Student: What surface does this antibody Fv cover on its target, the Mth938 domain-containing protein?

The target is: MTSPEIASLSWGQMKVKGSNTTYKDCKVWPGGSRTWDWRETGTEHSPGVQPADVKEVVEKGVQTLVIGRGMSEALKVPSSTVEYLKKHGIDVRVLQTEQAVKEYNALVAQGVRVGGVFHSTC

The starting binder is: VH: EVQLVQSGAEVKKPGESLKISCKGSGYRFKLFLIGWVRQMPGKGLEWMGLIDPILSTTEYSPSFQGQVTISADKSITTAYLQWSSLKASDTAMYYCARELGPNQKEGYSWGQGTLVTVSS VL: DIVMTQTPLSSPVTLGQPASISCRSSQSLYNPDFGYVLSWLQQRPGQPPRLLIYEASKRASGVPDRFSGSGAGTDFTLKISRVEAEDVGVYYCMQLLEEPYTFGGGTKVEIK

Structure prediction before any mutation:
């Protein structure tokens, strides 16, 4: 299964090609996407993205995982999450969300099995 | 003080081209979708489509696909709606609106409207 | 396409009396991130539309508390508790769950 392209990005809204759902916070992986619901893991802007937030994407089997940390870069990505990804052999890219989406789509175009978690507000 | 200021009223003949504008100010233009809505005389509202300035992608209602072109120029914070060949049935009020999407919490604005009259 | 059915078509109301407008969608408007993606717009004569209610029940900034929205699933209601002269206009429900985004047919509120 291939990684879906991100079709649209604006403040607080994202669309993934092949999905009917508009997302505010989004998980994507080869073959799918869904809402990234911070209530499932208890995530807040600080201390930020937890290993539990990326685990589902990792389990789908990705080479690279892109983290969009917000349009204003307010979402922290602690070293524990980066180390979790490295431990699983995953190339991690942590970027401001506009740049993260562009990087993700570039990797999709290259045929990389890329996944991501994206925060589309602050 | 988010504002969307549209270009002025137009009187055109069938077959002529037209490009109307919607200039945004008071916010970071590229971060928000711009949608276009048609209101035919005495009728309700119809969503025509939108543009995402970040990815430069457009979406069109099926009723308007191939009938109009939506575009934007981020350097002058302006969105456009364009016809290559107007028809009398294009006579309507046209509104641009910021953030016509599920997230309406962060603010939104409607332009004042551009009346387009197409008659022979 | 999601069909939005709005009733009544016209609502003549005595000043100070309530008005109630109904909107039904052809499918649930629920989104996990945004709740029920149903908005109510007001269009006063000669003016652009104005957002009154978003997420079915939340008042937009600057909207008087005499306006309230309710509903879930496919059935939604806008209420004006005491109609004032400035409330004359056409009210639209709008779904923003799925493209193409669609509007109800409108309800004209006027003073009798």
């Amino acid at each position: 299964m291939t990684s879906p392209e991100i079709a649209s990005l604006s403040w607080g809204q994202m669309k993934v090609k092949g999905s009917n759902t508009t997302y505010k916070d989004c998980k994507v992986w080869p073959g799918g996407s869904r809402t990234w619901d911070w209530r499932e893991t208890g995530t807040e802007h600080s201390p930020g993205v937890q290993p539990a937030d990326v685990k589902e994407v990792v389990e789908k089997g990705v080479q690279t995982l892109v983290i969009g940390r917000g349009m204003s870069e307010a979402l922290k990505v602690p070293s524990s999450t980066v180390e979790y990804l490295k431990k699983h052999g995953i190339d991690v890219r942590v970027l401001q969300t506009e740049q993260a989406v562009k990087e993700y789509n570039a990797l999709v175009a290259q045929g990389v099995r890329v996944g991501g978690v994206f925060h589309s507000t602050c | 003080e988010v504002q969307l200021v549209q270009s002025g009223a137009e009187v055109k003949k069938p077959g002529e081209s037209l490009k109307i504008s919607c200039k945004g100010s008071g916010y970071r233009f590229k971060l928000f979708l711009i949608g276009w809505v048609r209101q035919m005389p005495g009728k309700g509202l119809e969503w025509m489509g939108l543009i995402d300035p970040i990815l430069s992608t457009t979406e069109y209602s099926p009723s308007f696909q191939g009938q109009v072109t939506i575009s934007a120029d981020k350097s002058i914070t302006t969105a456009y709606l364009q016809w290559s060949s107007l028809k009398a049935s294009d006579t309507a009020m046209y509104y641009c609106a910021r953030e016509l999407g599920p997230n309406q919490k962060e603010g939104y604005s409607w332009g004042q409207g551009t009346l387009v009259t197409v008659s022979s | 396409d999601i069909v939005m059915t709005q009733t009544p078509l016209s609502s003549p109301v005595t000043l100070g009396q309530p008005a109630s407008i109904s909107c039904r969608s052809s499918q649930s408007l629920y989104n996990p991130d945004f709740g029920y993606v149903l908005s109510w717009l007001q269009q006063r004569p000669g003016q652009p539309p104005r957002l009154l209610i978003y997420e079915a029940s939340k008042r937009a900034s600057g909207v008087p508390d005499r306006f309230s929205g309710s509903g879930a699933g496919t059935d939604f209601t806008l209420k004006i508790s005491r109609v004032e002269a400035e409330d004359v206009g056409v009210y639209y429900c709008m779904q923003l769950l799925e493209e193409p985004y669609t509007f109800g047919g409108g309800t004209k509120v006027e003073i009798k």

Tutor: It covers the strand and loop from A7 to K15, the loop at T22 to K24, T35, and a helix bearing E98, V101 and K102. Binder residues carry HC or LC for heavy or light chain, numbered sequentially along each; unprefixed residues are the target's. All structures and outcomes here are predictions, with no measurements behind them. Each step modifies the parent, the best design so far.

Student: HC L31 lies against W11, HC L33 against S10, and HC I54 against L9 and E98. Would HC L31F, HC L33Y and HC I54Q together be a step backward?

Tutor: Yes, predicted binding worsens sharply. HC F31 reaches M71 and HC Y33 hydrogen-bonds to S8, but HC Q54 and HC L55 both leave L9. Lost hydrophobic packing may outweigh the additions.

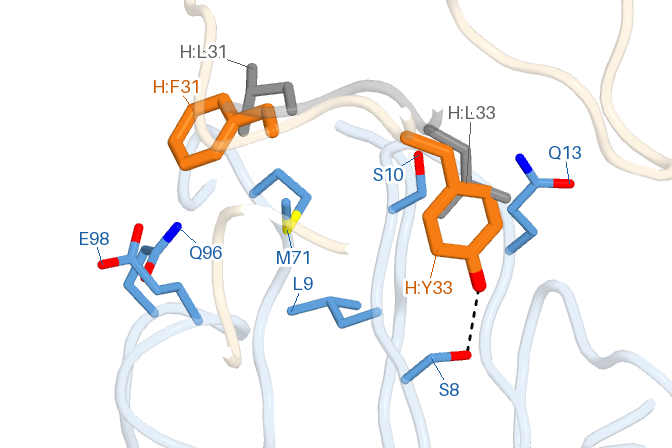
HC L33Y and HC L31F near S8, S10 and M71, with old side chains gray, new ones orange and target residues blue. Only one of the repeated predictions is pictured each time, with dashes for its possible hydrogen bonds; the text goes by what most predictions agree on, which may be fewer bonds.

Student: HC E99 hydrogen-bonds to Q13, HC E106 touches W11, and LC D33 bonds to T35 and the K24 backbone. Is complex formation favoured or disfavoured by HC E99Y, HC E106W and LC D33W?

Tutor: Strongly disfavoured, in the model. LC W33 spreads over K24, T35, D37 and R39 without the old hydrogen bonds. Neither new HC ring keeps a steady contact, and HC N103 loses its bonds to W11 and Q13. Bulk seems a poor substitute for these polar links.

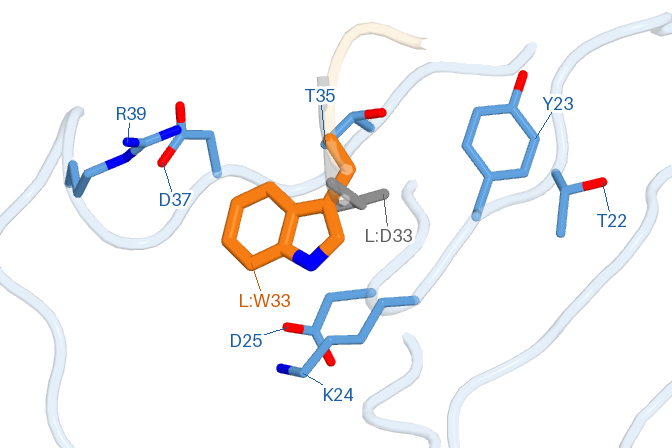
LC D33W beside K24, T35, D37 and R39.

Student: HC G101 only grazes Q13. Is HC G101S bad news for binding?

Tutor: Yes, predicted binding suffers badly. No reliable bound arrangement emerges, so contacts cannot explain why.

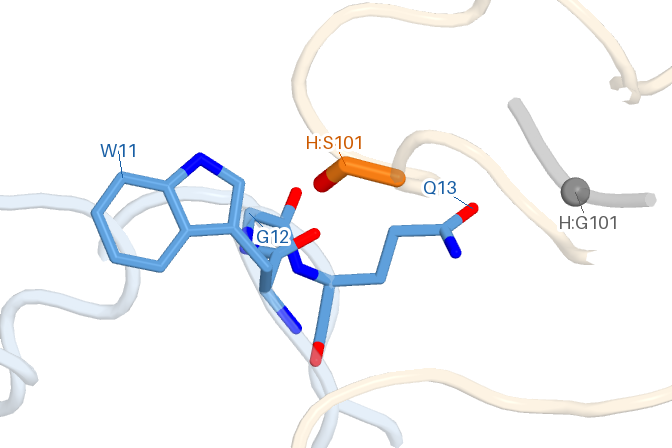
HC G101S laid onto the parent's pose near W11, G12 and Q13.

Student: HC L31 and HC E106 touch W11, while HC L55 nestles among S8, L9, V101 and K102. Is the variant with HC L31I, HC L55F and HC E106D a poorer binder than the parent?

Tutor: Yes, it is predicted to be far poorer. Its placement is uncertain. A ring might crowd the space between strand and helix, but no single replacement can be blamed.

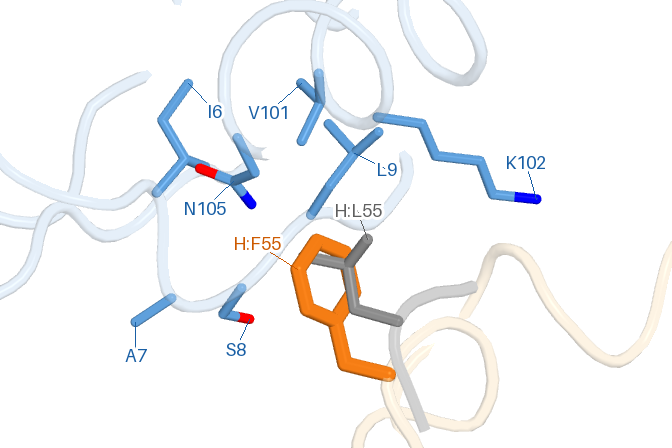
HC L55F among S8, L9, V101 and K102.

Student: Besides touching W11, HC L31 shares a backbone hydrogen bond with it. Is HC L31F alone likely to be harmful?

Tutor: No, it is predicted to help, and this becomes the parent. The ring keeps both W11 interactions and adds M71, while HC N103 gains contact with G12. Fuller coverage of a hydrophobic patch may help in this setting, so the first step's loss probably involves the accompanying replacements.

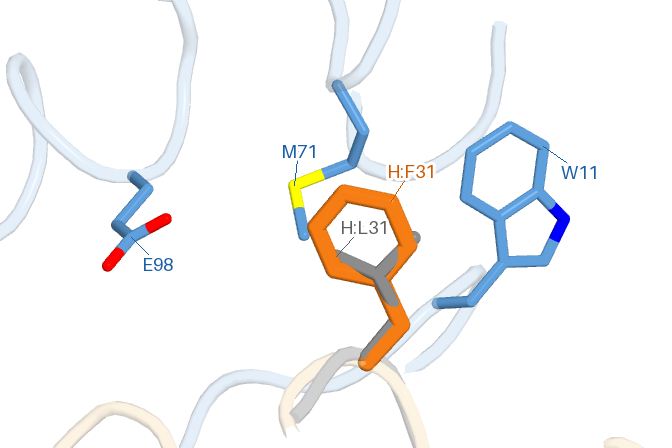
HC L31F with W11, M71 and E98.

Student: HC G101 skims Q13, HC Y108 has no stable target contact, and LC P32 brushes T35. If we swap in HC G101S, HC Y108T and LC P32E, does the binder hold on any differently?

Tutor: Yes, it is expected to hold on better, and all three carry forward. HC S101 hydrogen-bonds to Q13, and HC N103 to the G12 backbone. LC E32 meets T35, though close to the like-charged D37, and HC L55 leaves L9. The added bonds may help, yet HC G101S alone fares badly in the starting design, so its effect apparently depends on context.

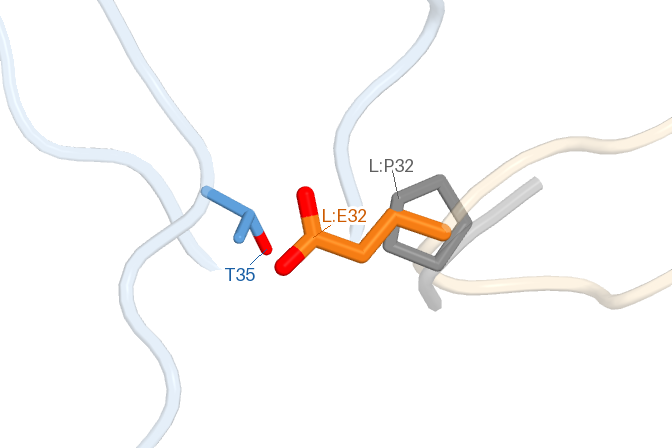
LC P32E next to T35.

Student: HC F31 covers W11 and M71, HC D52 bonds to the L9 backbone, and LC E32 sits by T35 and D37. Would HC F31Y, HC D52E and LC E32H set the binder back?

Tutor: No, the prediction is a step forward, giving a new parent. HC Y31 keeps the same contacts. The longer HC E52 retains its bond and rests against S8 and L9, HC L55 gains I6, and LC H32 hydrogen-bonds to D37. Trading repulsion for a bond plausibly helps, though that replacement is not isolated.

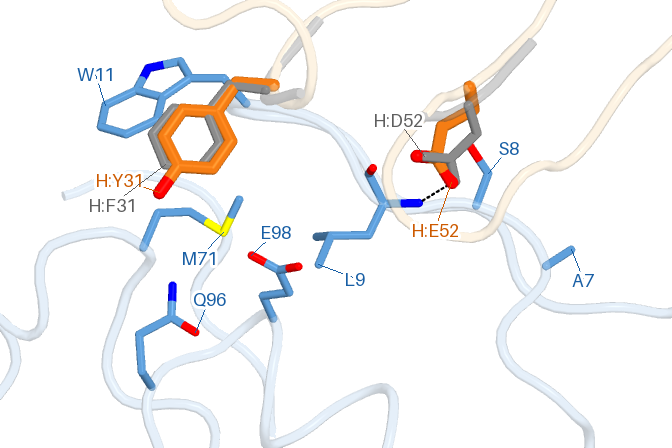
HC F31Y and HC D52E near S8, L9, W11 and M71.

Student: HC S101 hydrogen-bonds to Q13. Does HC S101N favour or disfavour the complex?

Tutor: Neither; computed binding is about the same, and the parent stays. Asparagine touches Q13 without the hydrogen bond, suggesting that this bond is dispensable.

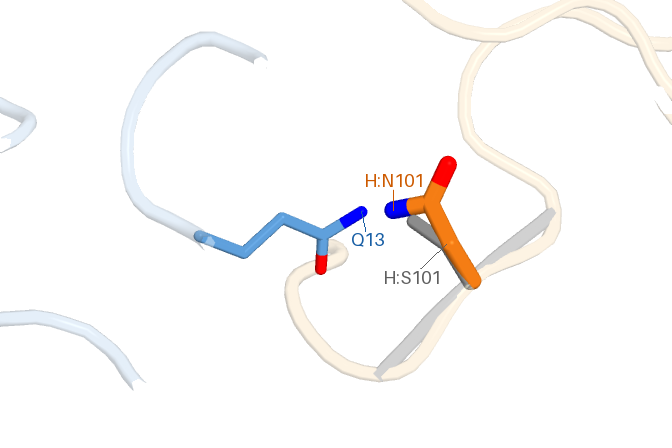
HC S101N beside Q13.

Student: HC K30 forms a salt bridge with E98, HC E52 engages S8 and L9, and LC F34 lies along T22, Y23 and K24. Are HC K30I, HC E52L and LC F34Q bad news?

Tutor: Yes, modelled binding suffers greatly, with no dependable pose. Removing a charge pair, a hydrogen-bond acceptor and an aromatic face at once probably costs too much.

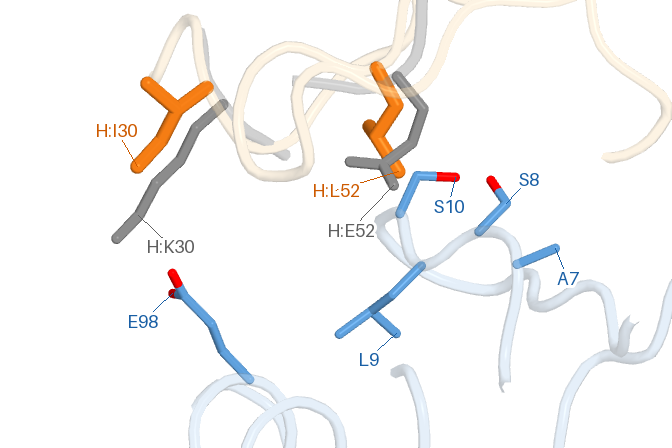
HC E52L and HC K30I laid onto the parent's pose near S8, L9 and E98.

Student: LC N31 hydrogen-bonds to the T22 backbone. Is the LC N31W variant a poorer binder than the parent?

Tutor: Yes, poorer by prediction. Tryptophan keeps that bond and leans on T21 and T22, but LC F34 loses Y23. The large ring may disturb its neighbour's fit.

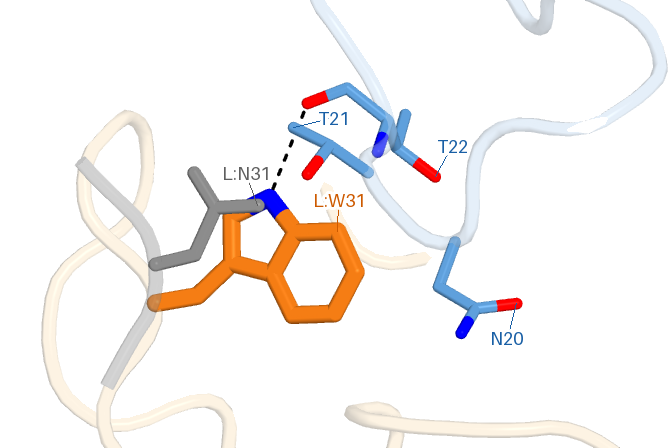
LC N31W with N20, T21 and T22.

Student: HC L55 touches I6, S8, V101 and K102, LC H32 meets T35 and D37, and LC F34 spans T22 to K24. Are HC L55M, LC H32W and LC F34W likely to do harm?

Tutor: Yes, they are predicted to weaken binding. HC M55 trades K102 for A7, LC W32 bonds to D37 but no longer rests against it, and LC W34 adds Q13. HC E52 loses S8, and HC N103 its G12 bond. The new shapes may shift the surrounding fit.

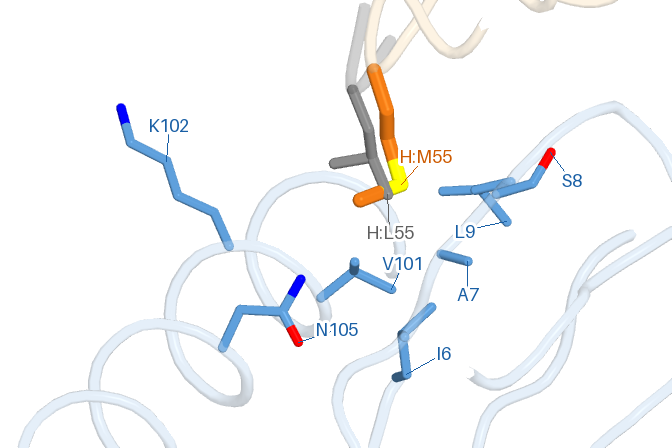
HC L55M among I6, A7, S8, V101 and K102.

Student: HC Y31 covers W11 and M71. With HC Y31L swapped in, does the hold change?

Tutor: Not really; the predicted hold is much as before, so the parent stays. Leucine loses M71 but keeps the W11 packing and backbone bond. Despite the earlier gain from phenylalanine, a ring appears optional in this parent.

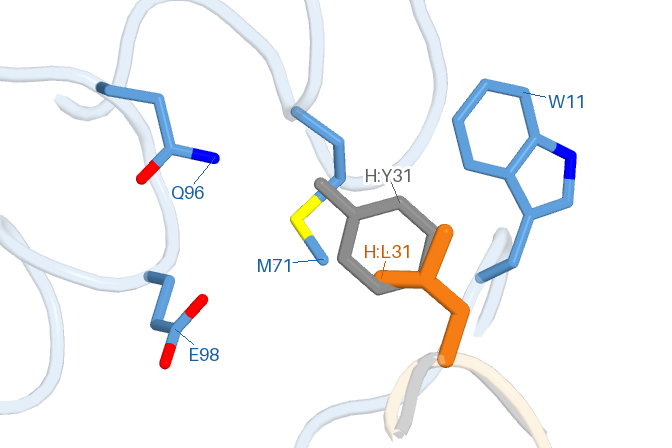
HC Y31L near W11 and M71.

Student: With HC Y31 on W11 and M71, LC D33 bonded to K24 and T35, and LC F34 along T22 to K24, would HC Y31V, LC D33P and LC F34L be a step backward?

Tutor: Yes, computed binding falls steeply. HC V31 keeps M71 and its backbone bond but loses W11 packing, and HC N103 loses its W11 bond. LC P33 touches T35 without hydrogen bonds, and LC L34 makes no lasting contact. Loosening both patches likely explains the drop.

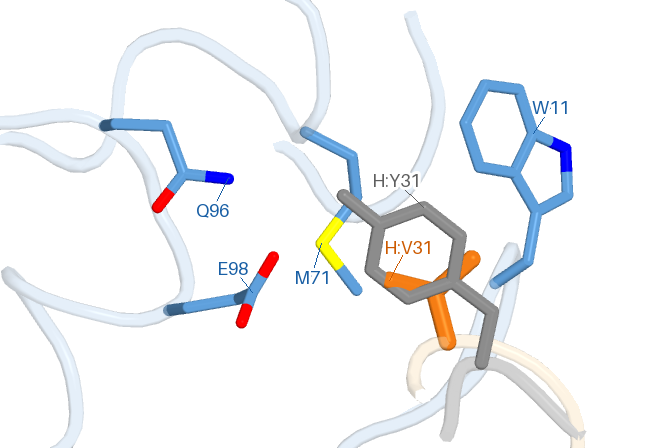
HC Y31V beside W11 and M71.

Student: HC L33 touches S10, HC S101 bonds to Q13, and LC N31 to the T22 backbone. Is the complex favoured or disfavoured by HC L33D, HC S101D and LC N31Y?

Tutor: Heavily disfavoured, according to the prediction. LC Y31 keeps the T22 bond, but HC D33 hardly reaches S10, and HC D101 touches W11 instead of Q13. HC P102 leaves T22, and HC N103 loses its G12 bond. Burying unpaired acids may be costly.

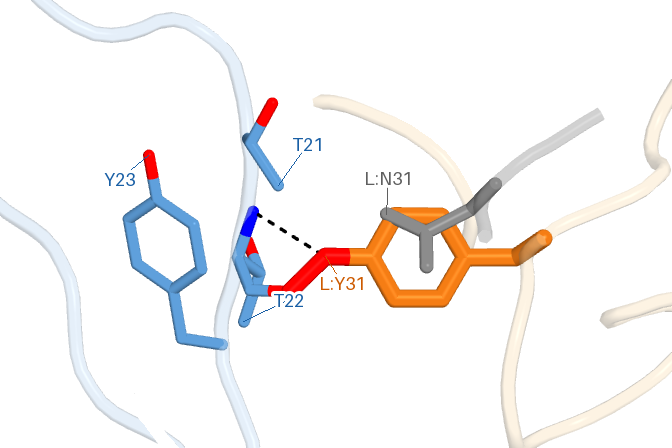
LC N31Y with T21, T22 and Y23.

Student: Which design comes out best overall?

Tutor: The current parent, predicted to bind far better than the start, with a confidently modelled interface. It carries HC L31Y, HC D52E, HC G101S, HC Y108T and LC P32H.

Its sequence is: VH: EVQLVQSGAEVKKPGESLKISCKGSGYRFKYFLIGWVRQMPGKGLEWMGLIEPILSTTEYSPSFQGQVTISADKSITTAYLQWSSLKASDTAMYYCARELSPNQKEGTSWGQGTLVTVSS VL: DIVMTQTPLSSPVTLGQPASISCRSSQSLYNHDFGYVLSWLQQRPGQPPRLLIYEASKRASGVPDRFSGSGAGTDFTLKISRVEAEDVGVYYCMQLLEEPYTFGGGTKVEIK

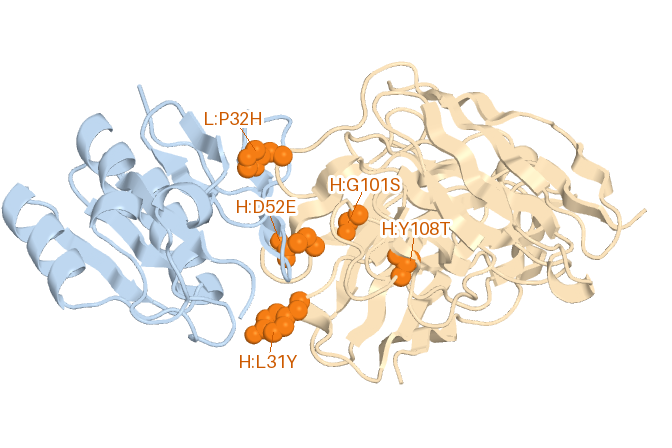
The whole final complex, with the target pale blue, the binder pale orange and side chains differing from the start as orange spheres.

Student: So what does this target want from a binder?

Tutor: The predictions favour an aromatic or leucine at HC 31 against W11, with aliphatic side chains at HC 33, HC 54 and HC 55 along the strand and helix. They favour polar partners for exposed backbone: HC E52 for L9, HC N103 for W11 and G12, LC N31 for T22 and LC D33 for K24. The best model also pairs HC K30 with E98, LC H32 with D37, and LC F34 with the T22 to K24 loop, while serine or asparagine at HC 101 suits Q13 in that design.

They disfavour tryptophan at LC 31 and combinations that swap polar links for bulk, strip away aromatic packing, or put acids at HC 33 and HC 101. Most of these preferences rest on grouped replacements, so they are firmer for the combination than for any one position.